Engineer: The target is the bacterial protein ArdB: MANIVTAKIYGPAQKMRFLPYAFAEFYLQAENYVCSFMKKYAVGYDGGCWEYITYENGACAFIAPDGYQLTLPNYFDEPVSAKEAGIIVALYAYSHFCYVAFERGWQRVNETMAERYHTLRDFTETLPPESQSRIFRAID

The starting design is a 79-residue minibinder: MSNLSPSGRKEQTRRFNEHLKKRPELFERLLNEEAKKYSPEEQKKIRALGDDLADGAMLNSPESIEKFVDWTVKKALGL

Modelled complex:
């Protein structure tokens, strides 16, 4: 039975299903990572209601509470949409936890983080050129 | 890249891990070298911010690493 795969959005009530699926053993740390990232780099960030998304190719990411001006240490300094912010922070998080799992010798988790990163990067390549450009420049 | 083989996925992961391992080490070394140009008080500010940032940064190119070092020094010192 073939089904059309579409993006699915999950609200805060599904957090404890989504985060362990996306981040495996790092699911609590992922939440802390996202909060810390936004406090450091998203101008005016003061929390809010996050959502979670599984895109058409299986990529897992966030949807931030709003769009933000992101000011990153690679001198990226531009407004991004809520979905763009969510993709950016997810790519940073997967990369970070991939490295942490690698250092700890946690092979299965390391492979999952790498897979999440690359699947989300693949999805990003399907976005409109402007969105794609902002995201890739943000994670450079 | 929806259908990489199991061996293709392992090679992709291996390459990614090699990339991730090298960049934070280089950032820390270059930041510490740059910090030595400043007073001990300034060095403390630079290193504290660098430690806070290193865990979360993507450092995908040599240019990125140089930018990140420059950004960190300027941010820490208000320049």
């Amino acid at each position: 039975m073939a089904n059309i795969v579409t993006a699915k959005i999950y609200g805060p009530a599904q957090k404890m299903r989504f985060l362990p699926y996306a981040f495996a053993e790092f699911y609590l740390q992922a939440e802390n990572y996202v909060c810390s990232f936004m406090k450091k780099y998203a101008v005016g960030y003061d929390g809010g209601c996050w959502e979670y998304i599984t895109y058409e190719n299986g990529a897992c990411a966030f949807i931030a509470p709003d769009g933000y001006q992101l000011t990153l240490p690679n001198y990226f300094d531009e407004p991004v949409s809520a979905k763009e912010a969510g993709i950016i922070v997810a790519l940073y998080a997967y990369s970070h936890f991939c490295y942490v799992a690698f250092e700890r010798g946690w092979q299965r988790v390391n492979e999952t983080m790498a897979e999440r990163y690359h699947t989300l990067r693949d999805f990003t390549e399907t976005l409109p050129p402007e969105s794609q450009s902002r995201i890739f420049r943000a994670i450079d | 890249m929806s259908n990489l083989s199991p061996s293709g996925r392992k090679e992709q992961t291996r390459r990614f891990n090699e990339h991730l391992k090298k960049r934070p080490e280089l950032f820390e070394r270059l930041l510490n070298e740059e910090a030595k140009k400043y007073s001990p008080e300034e060095q403390k500010k630079i290193r504290a911010l660098g430690d806070d940032l290193a865990d979360g940064a993507m450092l995908n190119s040599p240019e990125s690493i140089e930018k990140f070092v420059d950004w960190t020094v300027k941010k820490a010192l208000g320049l």

Where do they meet?

Analyst: The binder's first helix lies against a helical ArdB surface that includes C98, Y99, F102, A114 and H118. Its second helix reaches target H96, the following loop meets target Y92, I139 and D140, and its third helix sits by target P73, N74 and Y75. All structures and binding outcomes here are computed, not measured.

Engineer: I'm thinking about F16H for the binder. Is it worth it?

Analyst: Probably not; binding is predicted to fall sharply. In the first helix, phenylalanine nestles among target S95, C98, A114, Y117 and H118. Histidine keeps only Y117, suggesting that a smaller, more polar ring fills this pocket poorly.

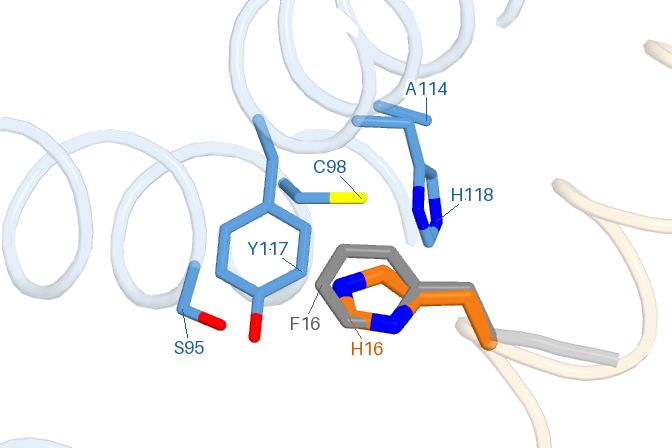
F16H, with the old side chain gray, the new one orange, and target S95, C98, A114, Y117 and H118 blue. In every panel, a dashed line is a polar contact in that particular model; some don't hold up in repeat predictions, and the text doesn't count them.

Engineer: Is the L20F mutant worth pursuing?

Analyst: No, it is predicted to bind worse. This first-helix leucine rests against target C98 and Y99, whereas phenylalanine only grazes S95 and Y99. Both are hydrophobic, so shape is the likely problem.

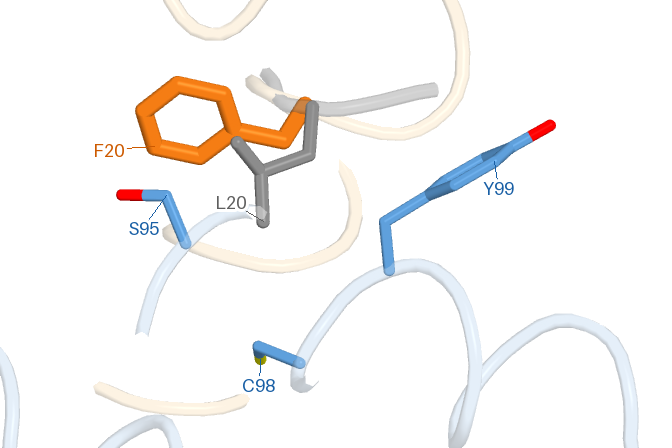
L20F beside target S95, C98 and Y99.

Engineer: After D70V, how well does the binder bind?

Analyst: About as well as before, by prediction. The third-helix aspartate hydrogen-bonds to target Y75, which valine merely brushes. That bond seems dispensable, though shifting contacts around the binder's loop may compensate.

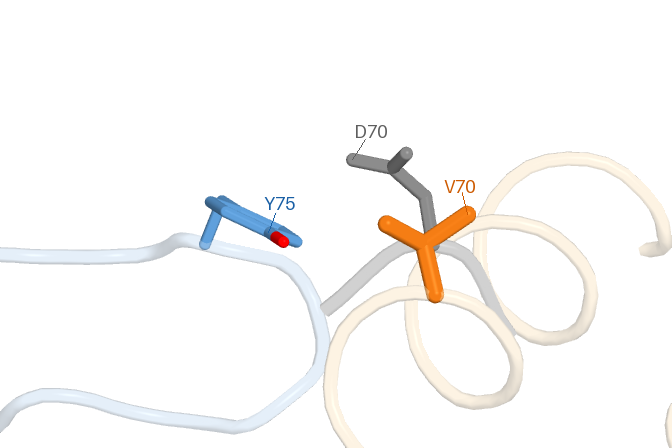
D70V beside target Y75.

Engineer: If we swap in F16V, does the binder hold on any differently?

Analyst: Yes, it is predicted to lose much of its hold. No reliable bound arrangement emerges, so valine's contacts are unknown. It is presumably too short for the pocket that phenylalanine fills.

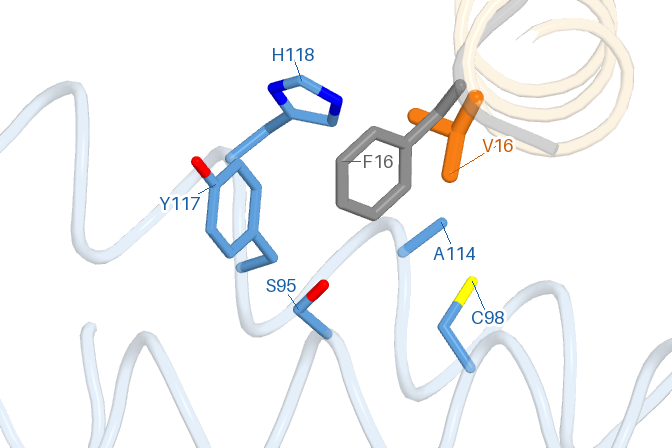
F16V with target S95, C98, A114, Y117 and H118.

Engineer: Does K10S reduce the binder's hold?

Analyst: No, the predicted hold is about the same. The first-helix lysine forms a salt bridge with target E111, while serine finds no lasting partner. That charge pair apparently adds little, as is common where water competes for the charges.

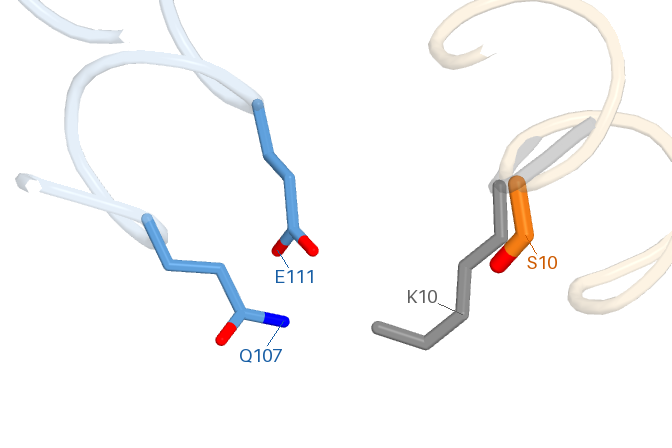
K10S with target Q107 and E111.

Engineer: Would Q12S be worth making?

Analyst: Probably not; a drop in binding is expected. Glutamine extends from the first helix to lie against target H118. Serine hardly reaches it, so length may matter more than polarity alone.

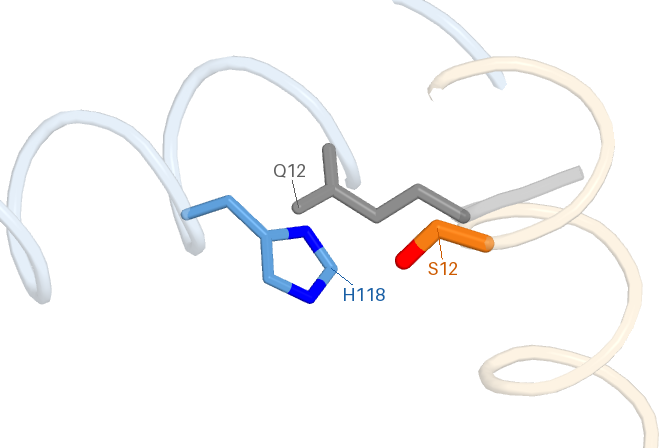
Q12S beside target H118.

Engineer: Is S61K worth pursuing?

Analyst: Not for binding, which is predicted to be unchanged. The loop serine skims target D140, and lysine adds packing and a salt bridge there. Meanwhile binder M58 loses target Y92, Y117 and I139, with binder L59 taking over Y92 and I139, so gains and losses may cancel.

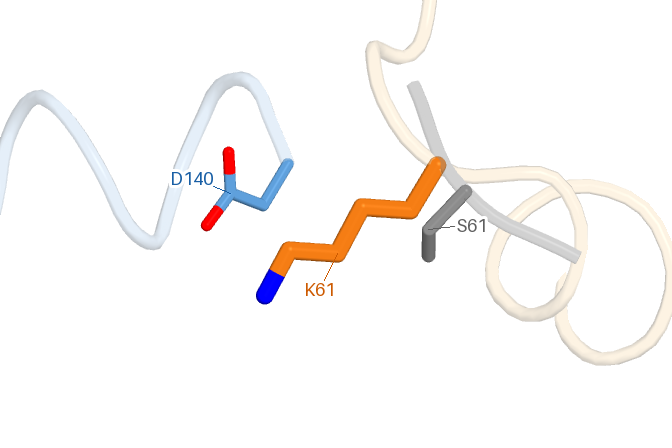
S61K beside target D140.

Engineer: How well does the F16I mutant bind?

Analyst: Far less well, the predictions say. Of phenylalanine's target partners, isoleucine retains only Y117, and binder M58 loses several of its own. Hydrophobicity alone seems insufficient: the substitutions here point to a need for a broad, nonpolar ring.

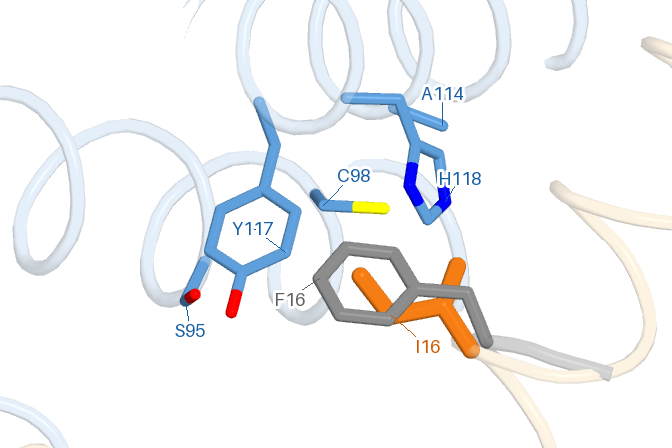
F16I with target S95, C98, A114, Y117 and H118.

Engineer: Does swapping in Q12A change the hold?

Analyst: Yes, the modelled hold weakens. Alanine gives up glutamine's contact with target H118 and makes no stable replacement. Since alanine suits helices well, lost reach is the likelier cause, as with serine.

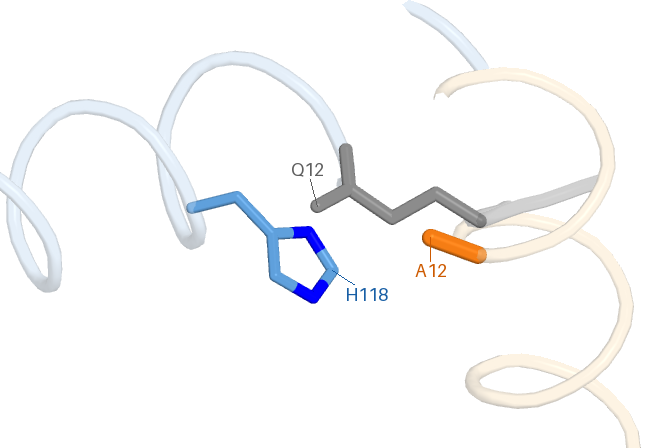
Q12A beside target H118.

Engineer: Does D55A weaken the hold?

Analyst: No, it is predicted to be unaffected. This second-helix position trades a backbone hydrogen bond to target H96 for packing against target Y99, and binder D52 gains a salt bridge to target K40. The exchange looks roughly even.

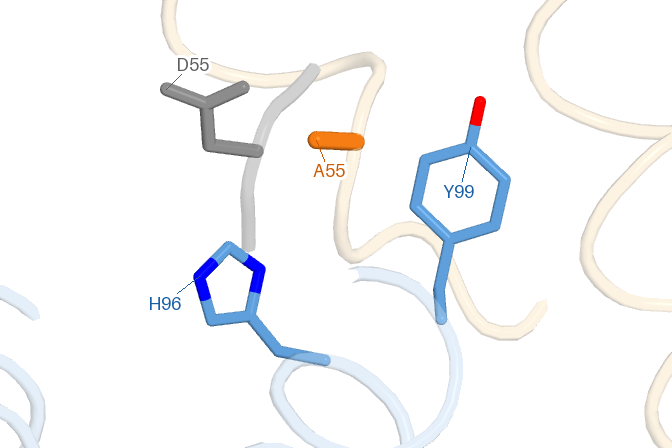
D55A with target H96 and Y99.

Engineer: I'm considering N60D. Is it worth it?

Analyst: Not for binding; no change is expected. The loop asparagine hydrogen-bonds to the backbone of target I139. Aspartate instead forms a salt bridge with target R121 and a backbone hydrogen bond with D140, still lying against that residue. The cost of partly burying a charge may offset this. The starting design remains the current lead.

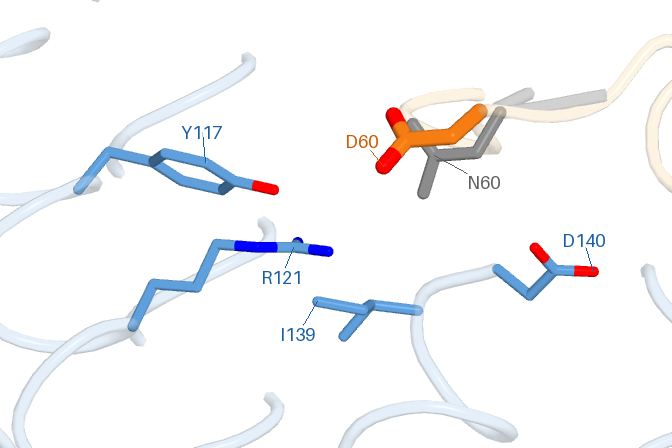
N60D with target Y117, R121, I139 and D140.

Engineer: Is the F68A mutant worth pursuing?

Analyst: Yes, it is predicted to bind better and becomes the current lead. In the third helix, alanine touches target P73 as phenylalanine does, and binder D52 gains a salt bridge to target K40. That bridge also appears with D55A, without benefit, so relief of crowding may be the better explanation.

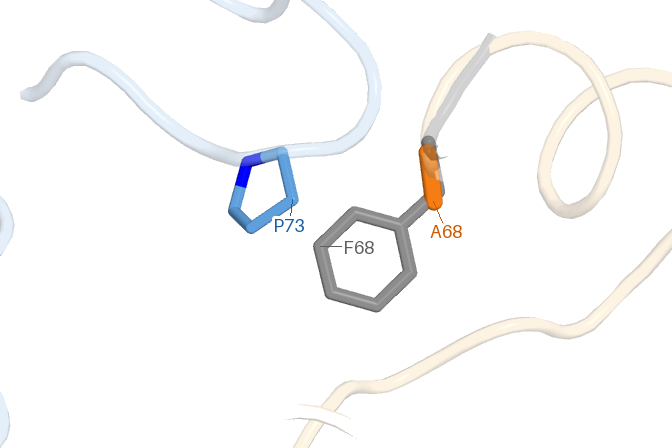
F68A beside target P73.

Engineer: After A68G on that lead, how well does it bind?

Analyst: Better again, by prediction, so glycine is carried forward. It scarcely meets target P73, but binder L59 now reaches target P73 and N74, and binder N60 gains a backbone hydrogen bond with target D140. Although binder M58 loses contacts, removing the side chain may give the loop room to settle.

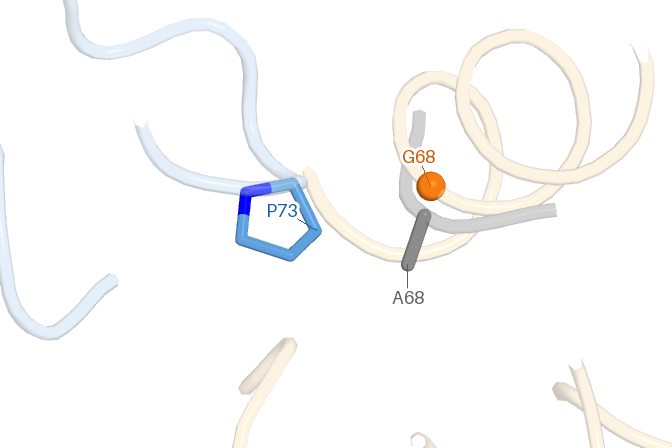
A68G beside target P73.

Engineer: If we swap in G56H, does the hold differ?

Analyst: Yes, it is predicted to loosen. The loop glycine's backbone hydrogen-bonds to target Y33. Histidine loses that bond, while touching target Y33, F37, K40 and Y41 and hydrogen-bonding to K40. Binder L59 also leaves target P73, and binder S64 loses a bond to target D140. The added contacts apparently fail to repay the disturbance.

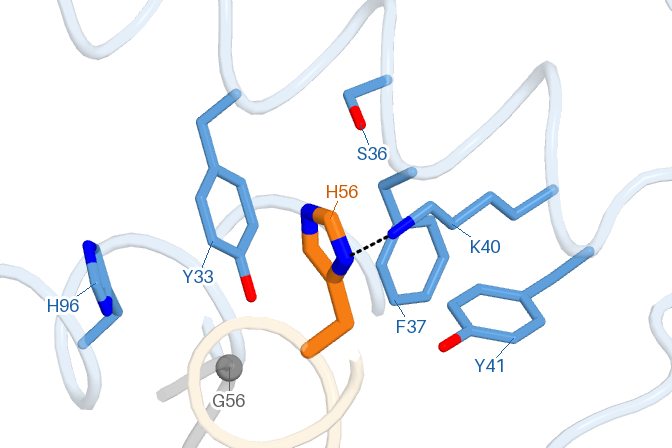
G56H with target Y33, S36, F37, K40, Y41 and H96.

Engineer: Does S64G reduce the hold?

Analyst: Yes, the predicted hold is greatly reduced. This third-helix serine hydrogen-bonds to both the backbone and side chain of target D140. Glycine only brushes target N74 and D140. Losing the hydroxyl probably removes an anchor, and glycine may also loosen the helix.

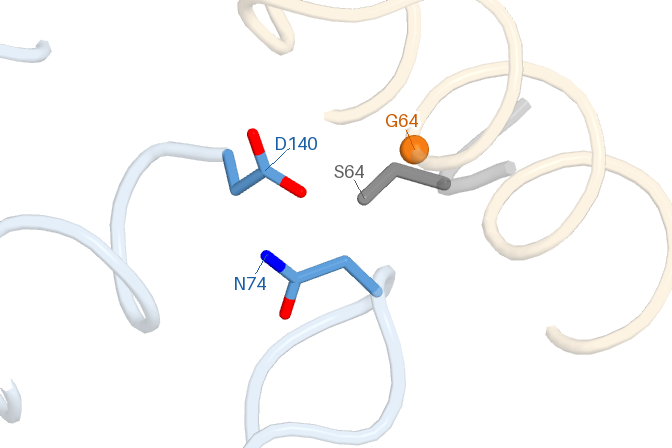
S64G with target N74 and D140.

Engineer: What about Q12A on the current lead? Is it worth it?

Analyst: Probably not; binding is again predicted to fall. Alanine loses target H118 here too, which suggests that glutamine's contribution persists after the change at binder position 68.

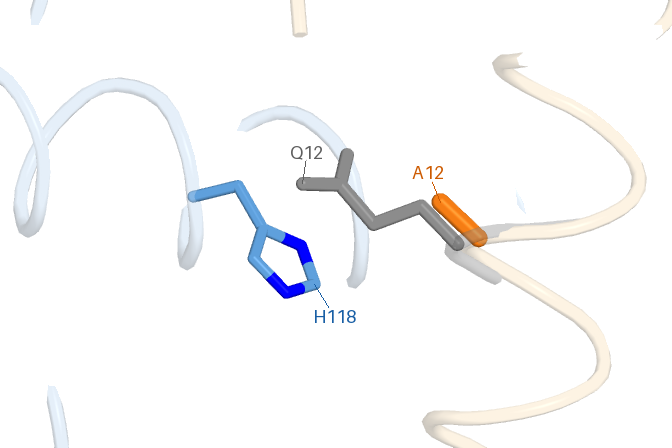
Q12A with target H118.

Engineer: Is L59P worth pursuing for binding?

Analyst: Yes, a gain is predicted, and this mutant becomes the current lead. The loop leucine lies against target P73 and N74, while proline only skims N74 and D140. However, binder A57 gains target P73, binder S61 gains a backbone hydrogen bond to target D140, and binder K10 pairs with target E111, though binder N60 loses its bond to target I139. Proline restricts the backbone and may favor a loop shape that positions its neighbors well.

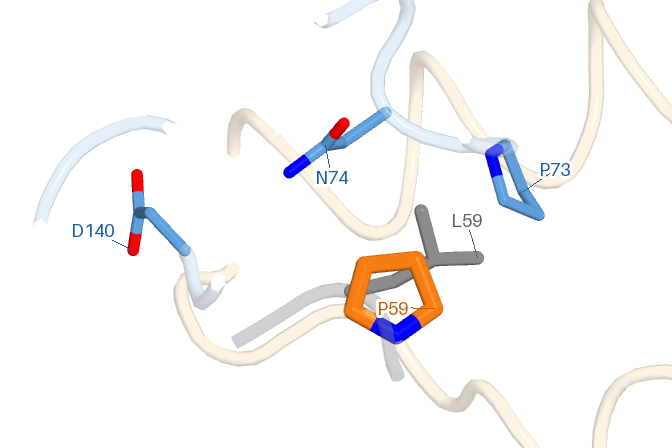
L59P with target P73, N74 and D140.

Engineer: After G56M, how well does it bind?

Analyst: It is expected to match the current lead, so glycine stays. Methionine adds packing against target Y33, S36, F37 and Y41 and keeps the backbone bond to Y33. Keeping that bond may be why it is tolerated where histidine is not, but the contacts don't explain why the extra packing brings no gain.

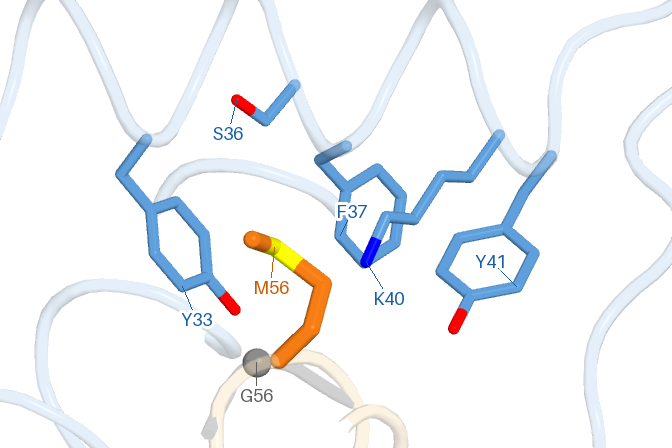
G56M with target Y33, S36, F37, K40 and Y41.

Engineer: With W71Y swapped in, does it hold on any differently?

Analyst: Not really; the predicted hold is similar, and the substitution is not kept. The third-helix tryptophan rests on target Y41, P73 and Y75. Tyrosine loses Y41 but keeps the others and adds a backbone hydrogen bond to Y75, so a smaller aromatic seems adequate.

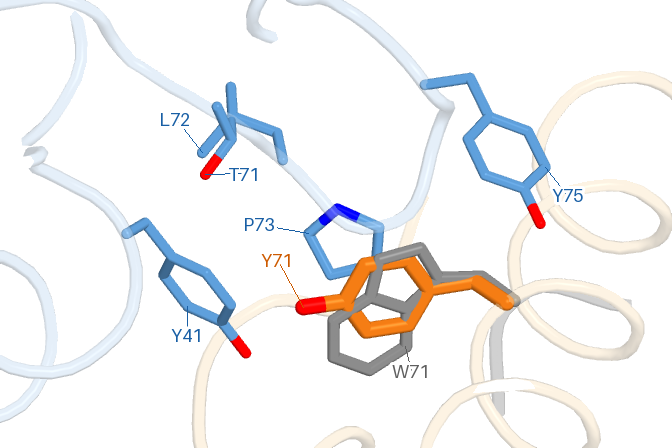
W71Y with target Y41, T71, L72, P73 and Y75.

Engineer: Which design ranks best overall?

Analyst: The one carrying L59P and F68G. It is predicted to bind far better than the start, with a confidently modelled interface.

Its sequence is: MSNLSPSGRKEQTRRFNEHLKKRPELFERLLNEEAKKYSPEEQKKIRALGDDLADGAMPNSPESIEKGVDWTVKKALGL

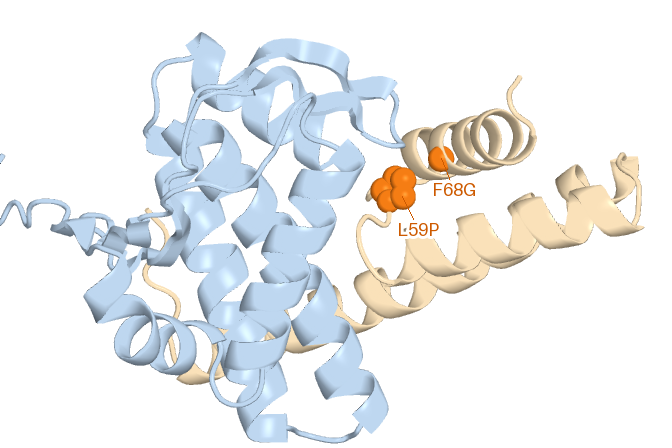
The final complex, with the target pale blue, the binder pale orange, and side chains that differ from the start as orange spheres.

Engineer: So what does ArdB want from a binder?

Analyst: On the binder's first helix, the predictions favor phenylalanine at 16 for the pocket around target C98, A114 and Y117, leucine at 20 against target C98 and Y99, and glutamine's reach at 12 for target H118. On the third helix, they favor serine at 64 to hydrogen-bond with target D140 and minimal bulk at 68, by target P73, while either tryptophan or tyrosine serves at 71. In the loop, they favor proline at 59 and a residue at 56 that preserves the backbone bond to target Y33.

Adding or removing salt bridges at binder positions 10, 60 and 61 makes little predicted difference. The changes to avoid are smaller or more polar side chains at 16, short ones at 12, phenylalanine at 20, histidine at 56 and glycine at 64.